Designing a minibinder for a bacterial single Cache domain protein

How can a small helical protein hold a surface that is both greasy and charged? This site on a bacterial single Cache domain-containing protein sets leucines, a valine and a tryptophan among lysines, aspartates and exposed backbone. A binder must cover the nonpolar parts without leaving polar groups stripped of water and unpaired.

Target sequence: MSKIALRIIGLAAAMALSTTAFAQEVGTAAEAQALVKKAIAHYKAAGKDKACADFAGAGEYQFKDLYVFVQQLDGNMICHGKNPALNGKNLSGLKDSDGIAFVAQFIDLVKTKGSGWVDYKWVNAGTKKIEPKSSYVEKGDGETFIGAGIYKP

Starting binder sequence: MELLSKKELKDELAKDLDFASGFDLANEEDQLIVIMQFDSIEKRIKDPEIKKKIKEILEEMKEDAKNLDKFEDADEAKRKFKENVKKIKDLLA

Co-folded model of the target and the binder:
């Protein structure tokens, strides 16, 4: 083989290893909870418009497969860190694939306990599948709460 | 899980379609979010033949969402998704 052919084979092998082994790292429960607490402080300090922009952008509020969402206690999505099409929609009546009304559970948990974890199913943008997820939600400023979730292995 | 009458399923479907109206149906994540709502409907169907047919449509839709890059263009992907939604609507009519 020529020197050029060997270099092409080596590059192709390296590119194949890069594409075949790549997987998104999975956030932990501790990381999700810490992210929510940081997001609550940021939302209070920066206000809705700036905080929502930061939550949707590349940066400290989107790392591994973690992102945050901000909702009103009436179920309206204020801002979703991954999917802006959810913004402004009332999600209180939604059910997951198993019929779990997970937004209603978020609201009840925040109102009764201030914070906690809810198990449901949601789209994983990294795998392009509907997967088991557990989200930590905590009462935020005024009539809001903030959540972040982890996908279960 | 509580099974629903045909009228109740139609009412739930109408709510899910209204929810879906703001999504980009050429986007794989948005398709999967909409499909998730239809999964919930499918699990609550009493008639086993209708349930089986809708489950098959939903599995096709999930496969299409994973393979959006194999469609010729965004309009073809949207058209295929809407055709499958219409099939679900007709089965629940």
């Amino acid at each position: 083989m020529s020197k050029i052919a060997l270099r092409i084979i080596g590059l192709a092998a390296a590119m194949a290893l890069s594409t075949t082994a790549f997987a998104q790292e999975v956030g932990t429960a501790a990381e999700a909870q810490a992210l929510v607490k940081k997001a609550i402080a940021h939302y209070k300090a920066a206000g809705k418009d700036k905080a929502c922009a930061d939550f949707a952008g590349a940066g400290e509020y989107q790392f591994k497969d973690l992102y945050v969402f901000v909702q009103q206690l009436d179920g309206n999505m204020i801002c979703h860190g991954k999917n802006p099409a959810l913004n402004g929609k009332n999600l209180s009546g939604l059910k997951d694939s198993d019929g779990i009304a997970f937004v209603a559970q978020f609201i009840d948990l925040v109102k009764t306990k201030g914070s906690g974890w809810v198990d449901y199913k949601w789209v994983n943008a990294g795998t392009k599948k509907i997967e088991p997820k557990s989200s930590y939600v905590e009462k935020g400023d005024g009539e809001t709460f903030i959540g972040a979730g982890i996908y279960k292995p | 899980m509580e099974l629903l009458s045909k009228k109740e399923l139609k009412d739930e479907l109408a709510k899910d379609l209204d929810f879906a109206s703001g999504f980009d149906l050429a986007n794989e994540e948005d398709q999967l979010i909409v499909i998730m709502q239809f999964d919930s409907i499918e699990k609550r169907i009493k008639d086993p033949e209708i349930k089986k047919k809708i489950k098959e449509i939903l599995e096709e839709m999930k496969e299409d969402a994973k393979n959006l890059d194999k469609f010729e263009d965004a309009d073809e992907a949207k058209r295929k998704f809407k055709e499958n939604v219409k099939k679900i609507k007709d089965l629940l009519a």

All structures and binding effects here are computational predictions, with no experimental measurement behind them. Each variant is compared with the parent sequence, meaning the best design so far.

1. Does the Q37H, K66Q variant gain or lose affinity for the target? Prediction: neither; affinity is about conserved. In the binder's second helix, His37 keeps glutamine's hydrogen bond to the backbone of target Lys95 and adds packing against Leu94 and Lys95. In the third helix, Gln66 bonds to the backbone of target Lys128, which lysine only grazes. Binder Glu12 also pairs with target Lys95. These additions bring no clear benefit, and the parent sequence stays.

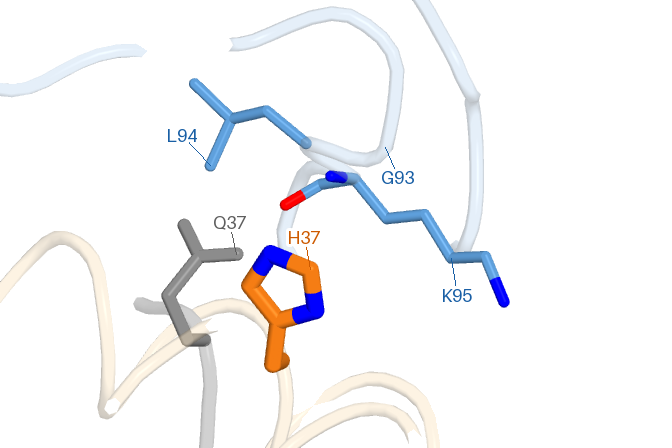
Q37H beside target Gly93, Leu94 and Lys95, with the old side chain gray, the new one orange and target residues blue. Dashes in these pictures mark polar contacts in a single prediction; the text follows the consensus of the predictions, so the two can differ.

2. Does M36I compromise recognition of the target? Prediction: yes, recognition is compromised. Met36, in the binder's second helix, lies against target Asp96, Ser97, Trp122 and Ile130. Isoleucine reaches the same residues, but binder Asp39 loses its hydrogen bond to target Ser97, although the Glu12 salt bridge appears again. A stiff, branched side chain probably fits less well than flexible methionine. The edit is dropped.

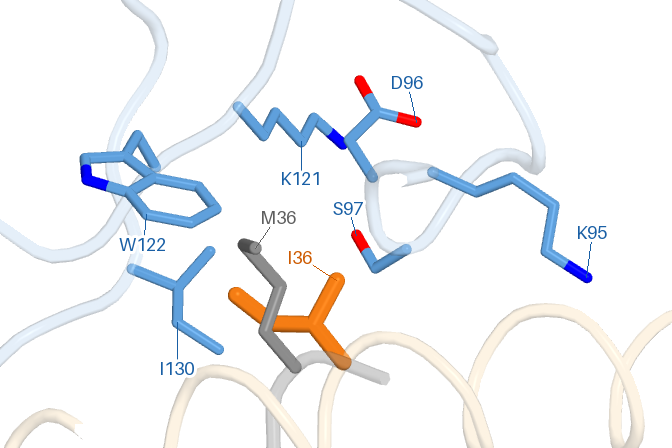
M36I with target Asp96, Ser97, Trp122 and Ile130.

3. Do E29D and K66Q make this a weaker binder? Prediction: no, a stronger one. Binder Glu29, early in the second helix, only brushes target Lys82, Asn83, Val123 and Ala125, whereas the shorter aspartate settles against Val123. Gln66 again bonds to the backbone of target Lys128, and removes a positive charge near that lysine. Either edit could help, and neither is tested alone. Both enter the parent sequence.

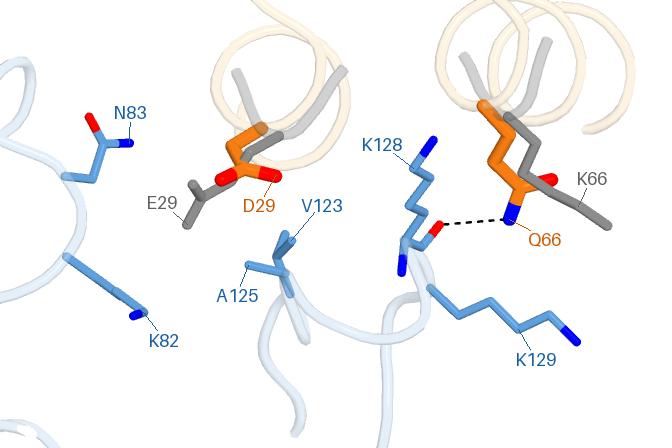
E29D and K66Q with target Asn83, Val123, Ala125 and Lys128.

4. Would the S40N variant hurt the binder's grip? Prediction: yes, it would weaken binding. Binder Ser40, in the second helix, sits just within reach of the target loop from Lys95 to Gly99. Asparagine makes no firmer contact, and the bond from binder Asp39 to target Ser97 disappears. The larger amide may crowd the loop, and it is not kept.

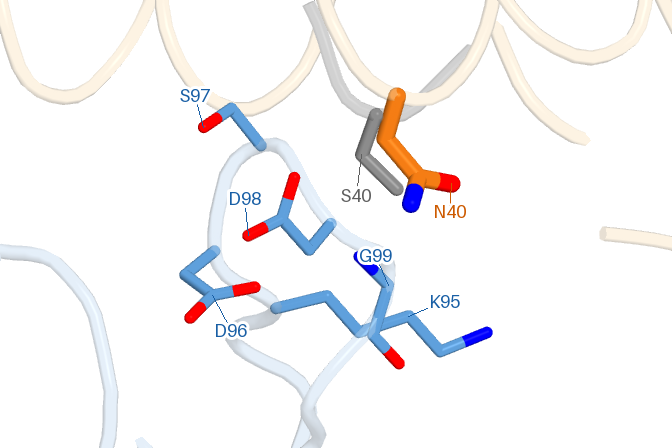
S40N beside the target loop from Lys95 to Gly99.

5. Is the S40G variant an improvement over the parent sequence? Prediction: no, it is a step backward. Glycine retains only faint contact with target Ser97 and Gly99, and binder Asp39 again loses its bond. Crowding cannot explain this, but glycine lacks a hydroxyl and tends to loosen helices. Serine stays, apparently offering a useful balance of size and polarity.

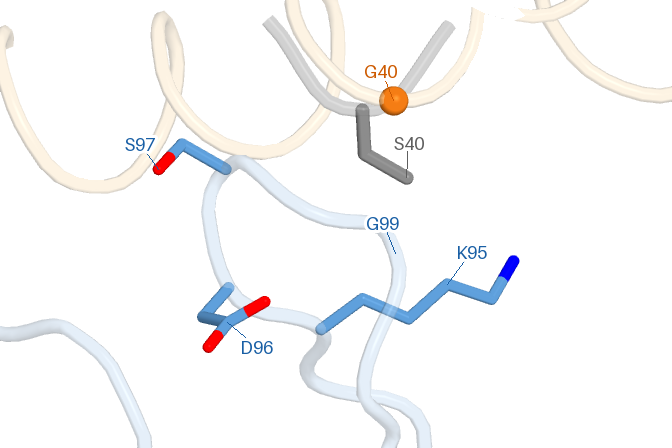
S40G with target Lys95, Asp96, Ser97 and Gly99.

6. What do M36H and S40L do to the strength of the complex? Prediction: they weaken it greatly. No reliable bound arrangement emerges, so there are no new contacts to inspect. Histidine brings a polar ring where binder Met36 meets target Trp122 and Ile130, while leucine puts nonpolar bulk beside a polar loop. Either could be responsible, and both are discarded.

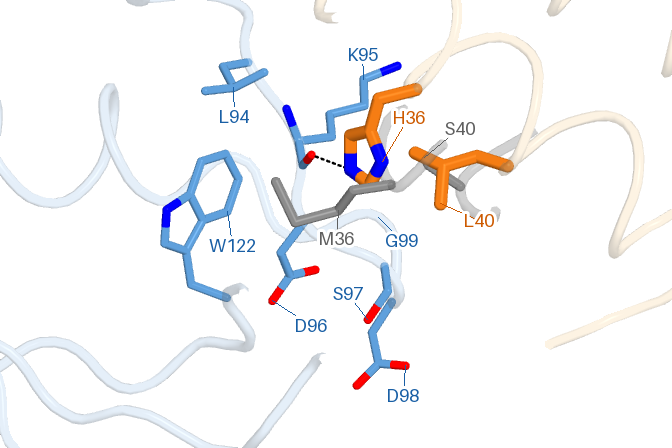
M36H and S40L with target Trp122 and the stretch from Leu94 to Gly99.

7. Does the L32K, I33G variant gain or lose affinity? Prediction: it loses a great deal. In the parent's second helix, Leu32 covers target Val123, and Ile33 covers Leu86 and Trp122. The variant cannot be placed on the target with confidence. Adding a charge and removing a side chain plausibly spoils this hydrophobic patch, though the two effects cannot be separated. The parent sequence stands.

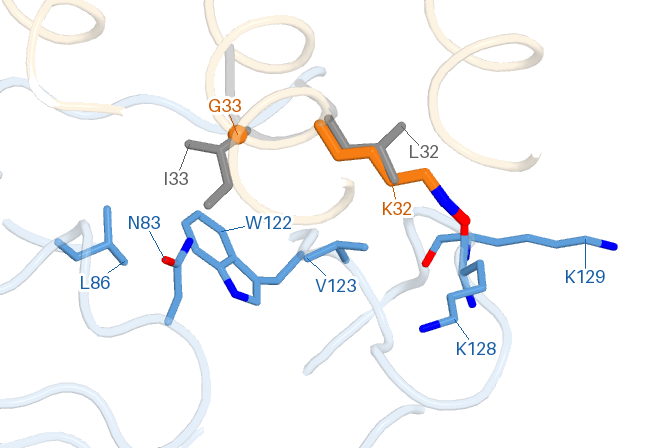
L32K and I33G with target Leu86, Trp122, Val123 and Lys128.

8. Does Q37H on its own compromise recognition? Prediction: yes, recognition suffers. In this parent, binder Gln37 both touches target Leu94 and bonds to the backbone of Lys95; histidine keeps only the Leu94 contact. Binder Gly22 also loses a backbone bond to target Lys89, and binder Lys43 approaches the like-charged target Lys121. The ring seems an unreliable substitute for the flexible amide, so glutamine remains.

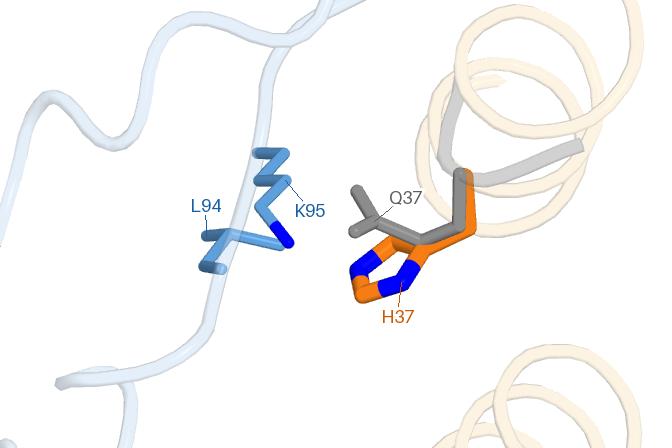
Q37H with target Leu94 and Lys95.

9. Does K15F make this a weaker binder? Prediction: no, a much stronger one. Lys15, in the binder's first helix, has no lasting target contact, whereas phenylalanine rests on target Gly93 and Leu94. Nearby, binder Phe19 gains contact with target Leu86 and Lys89, including a backbone bond to Lys89. Burying this nonpolar surface probably outweighs what is lost: the backbone bonds from binder Gly22 and Gln37, and the touch of Met36 on target Ser97. K15F joins the parent sequence.

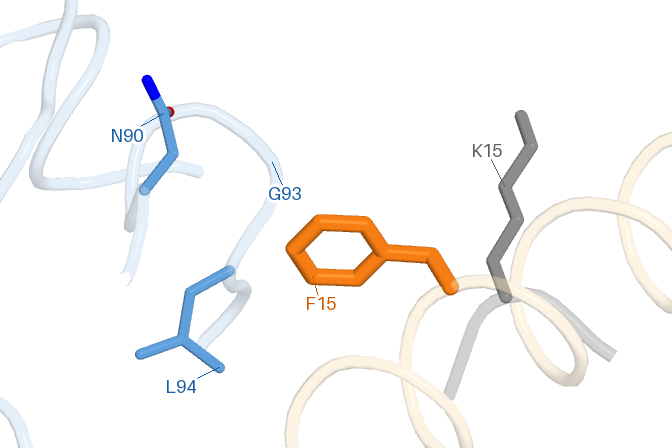
K15F with target Asn90, Gly93 and Leu94.

10. Would the D30E, Q37H variant hurt the binder's grip? Prediction: yes, binding would weaken. Binder Asp30, in the second helix, hydrogen-bonds to target Asn83; the longer glutamate leans on Ala85 instead. His37 adds a backbone bond to target Lys95, and binder Ile33 and Met36 gain packing. However, binder Ser40 loses the bonds it makes in this parent to the backbone of target Asp96 and Gly99. The extra packing apparently cannot repay the lost hydrogen bonds, and neither edit is kept.

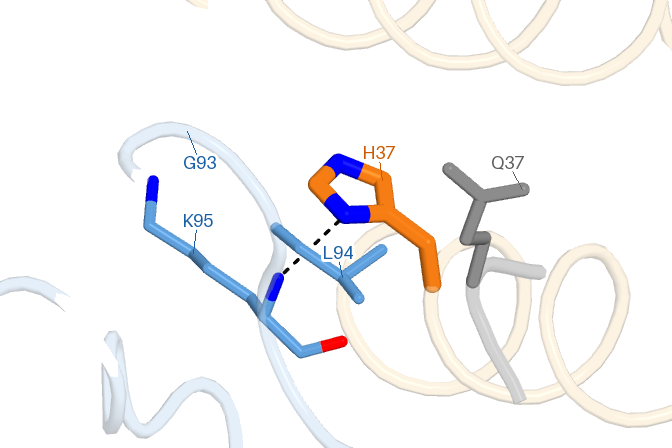
Q37H, one of this variant's edits, with target Gly93, Leu94 and Lys95.

11. Is the I33V variant an improvement? Prediction: no, it is on par. Valine, one carbon smaller, still meets target Trp122 but no longer reaches Leu86, and binder Asp29 slips off target Val123. Retaining a branched hydrophobic group against the tryptophan may be enough here. With no clear gain, the parent sequence keeps isoleucine.

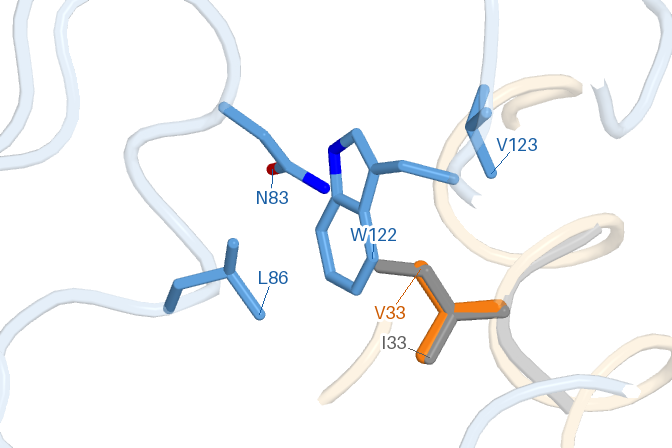
I33V with target Leu86, Trp122 and Val123.

12. What does R44K do to the strength of the complex? Prediction: it weakens it sharply. Binder Arg44, in the second helix, lies near the like-charged target Lys95, while lysine scarcely reaches Lys95 or Gly99. Farther away, binder Phe19 loses the Leu86 and Lys89 contacts that came with K15F, and the earlier Gly22, Met36 and Gln37 contacts return. This suggests a shift in how the binder sits, but local contacts do not explain why. Arginine stays.

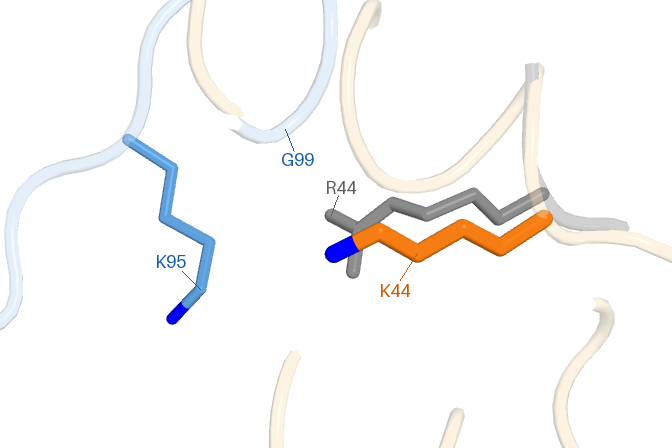
R44K with target Lys95 and Gly99.

13. Does the L17E variant gain or lose affinity? Prediction: it gains affinity. Neither leucine nor glutamate at this position in the binder's first helix steadily touches the target. Elsewhere, binder Arg44 gains contact with target Gly99, and binder Lys43 leaves Ser97. These small changes do not readily explain the gain, though added negative charge might suit a lysine-rich site. L17E is carried forward.

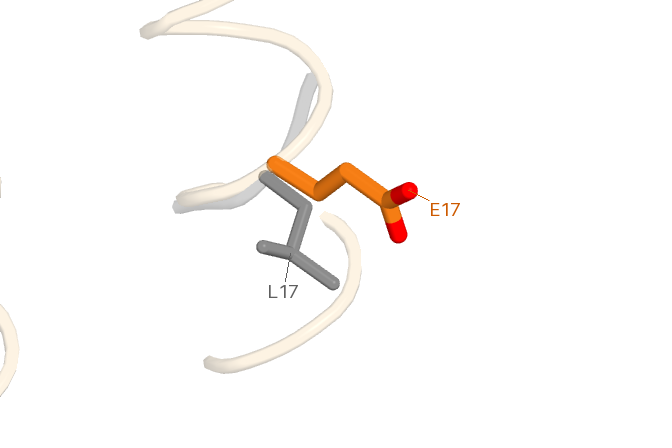
L17E, with no target residue close enough to be drawn.

14. Does F23Y compromise recognition? Prediction: yes, severely. Phe23, in the loop between the binder's first two helices, lies on target Ala85 and Lys89. Tyrosine trades Ala85 for Leu86, while binder Ile33 loses Leu86 and Arg44 loses target Gly99. New contacts elsewhere, including a salt bridge from binder Glu28 to target Lys128, do not compensate. The added hydroxyl may push the ring out of place, and the edit is rejected.

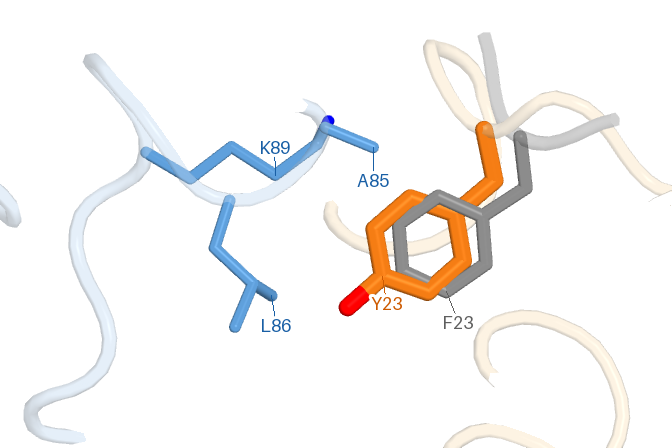
F23Y with target Ala85, Leu86 and Lys89.

15. Do D29I and D30G make this a weaker binder? Prediction: yes, much weaker. Binder Ile29 keeps aspartate's contact with target Val123 and adds Ala125, but Gly30 gives up the bond to target Asn83. Binder Ser21 also loses its backbone bond to target Lys89, and Arg44 leaves Gly99. Lost polar anchoring, lost negative charge or a looser helix could each contribute. Both aspartates stay.

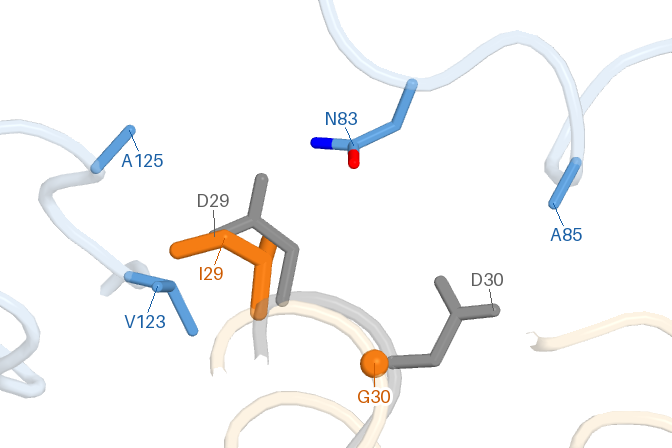
D29I and D30G with target Asn83, Ala85, Val123 and Ala125.

16. Would the E12D, F19Y variant hurt the binder's grip? Prediction: yes, it would weaken binding greatly. In the binder's first helix, Asp12 preserves the salt bridge to target Lys95. Tyr19 still covers target Leu86, Lys89, Leu91 and Leu94, but loses the backbone bond to Lys89. Binder Ser40 loses its bonds to the target loop, although Gln37 regains its own. A hydroxyl among leucines may be costly, but the shortened acid could also matter. Neither edit is kept.

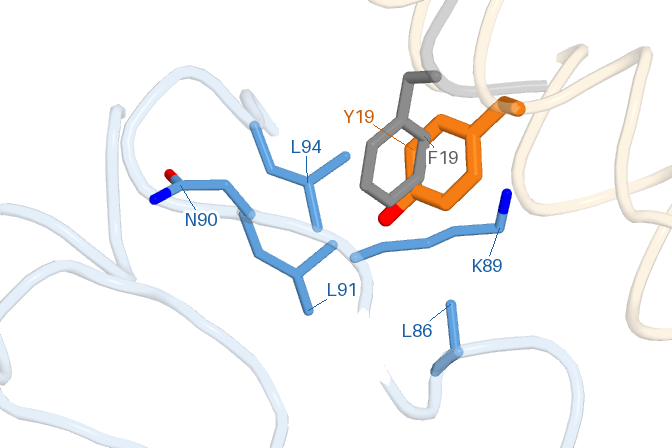
F19Y, one of this variant's edits, with target Leu86, Lys89, Leu91 and Leu94.

The best design carries K15F, L17E, E29D and K66Q. It is predicted to bind far better than the starting sequence, with a confidently modelled interface.

Final binder sequence: MELLSKKELKDELAFDEDFASGFDLANEDDQLIVIMQFDSIEKRIKDPEIKKKIKEILEEMKEDAQNLDKFEDADEAKRKFKENVKKIKDLLA

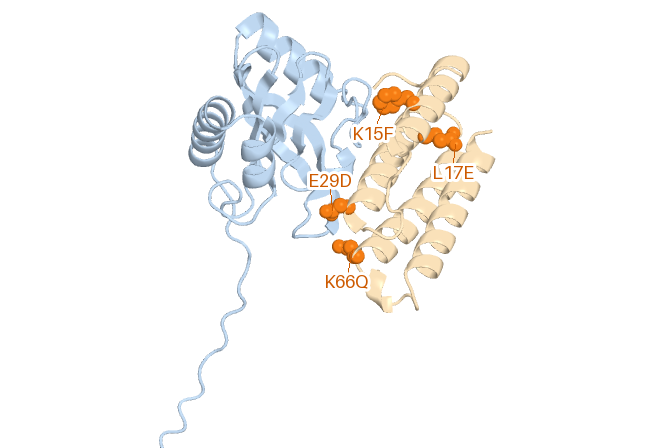
The final complex, with the target pale blue, the binder pale orange and side chains that differ from the start as orange spheres.

What, then, does this target want? The predictions favor phenylalanines at binder positions 15, 19 and 23, covering the target's surface from Ala85 to Leu94. They favor hydrophobic Leu32, Ile33 and flexible Met36 against target Trp122, Val123 and Ile130, with valine tolerated at 33.

Around that core, they favor closely fitted polar groups: binder Asp30 for target Asn83, Asp39 and a small Ser40 for the loop around Ser97, and Glu12 and Lys43 to pair with target Lys95 and Asp98. Gln37, Arg44 and the noncontacting Glu17 are preferred, as is the combination of Asp29 and Gln66.

The predictions argue against tyrosine at 23, isoleucine at 36, histidine at 37, lysine at 44, and either enlarging or removing the side chain at 40. Tyrosine at 19, polar residues at 32 or 36 and glycine at 30 or 33 also look risky, though each is seen only alongside another edit.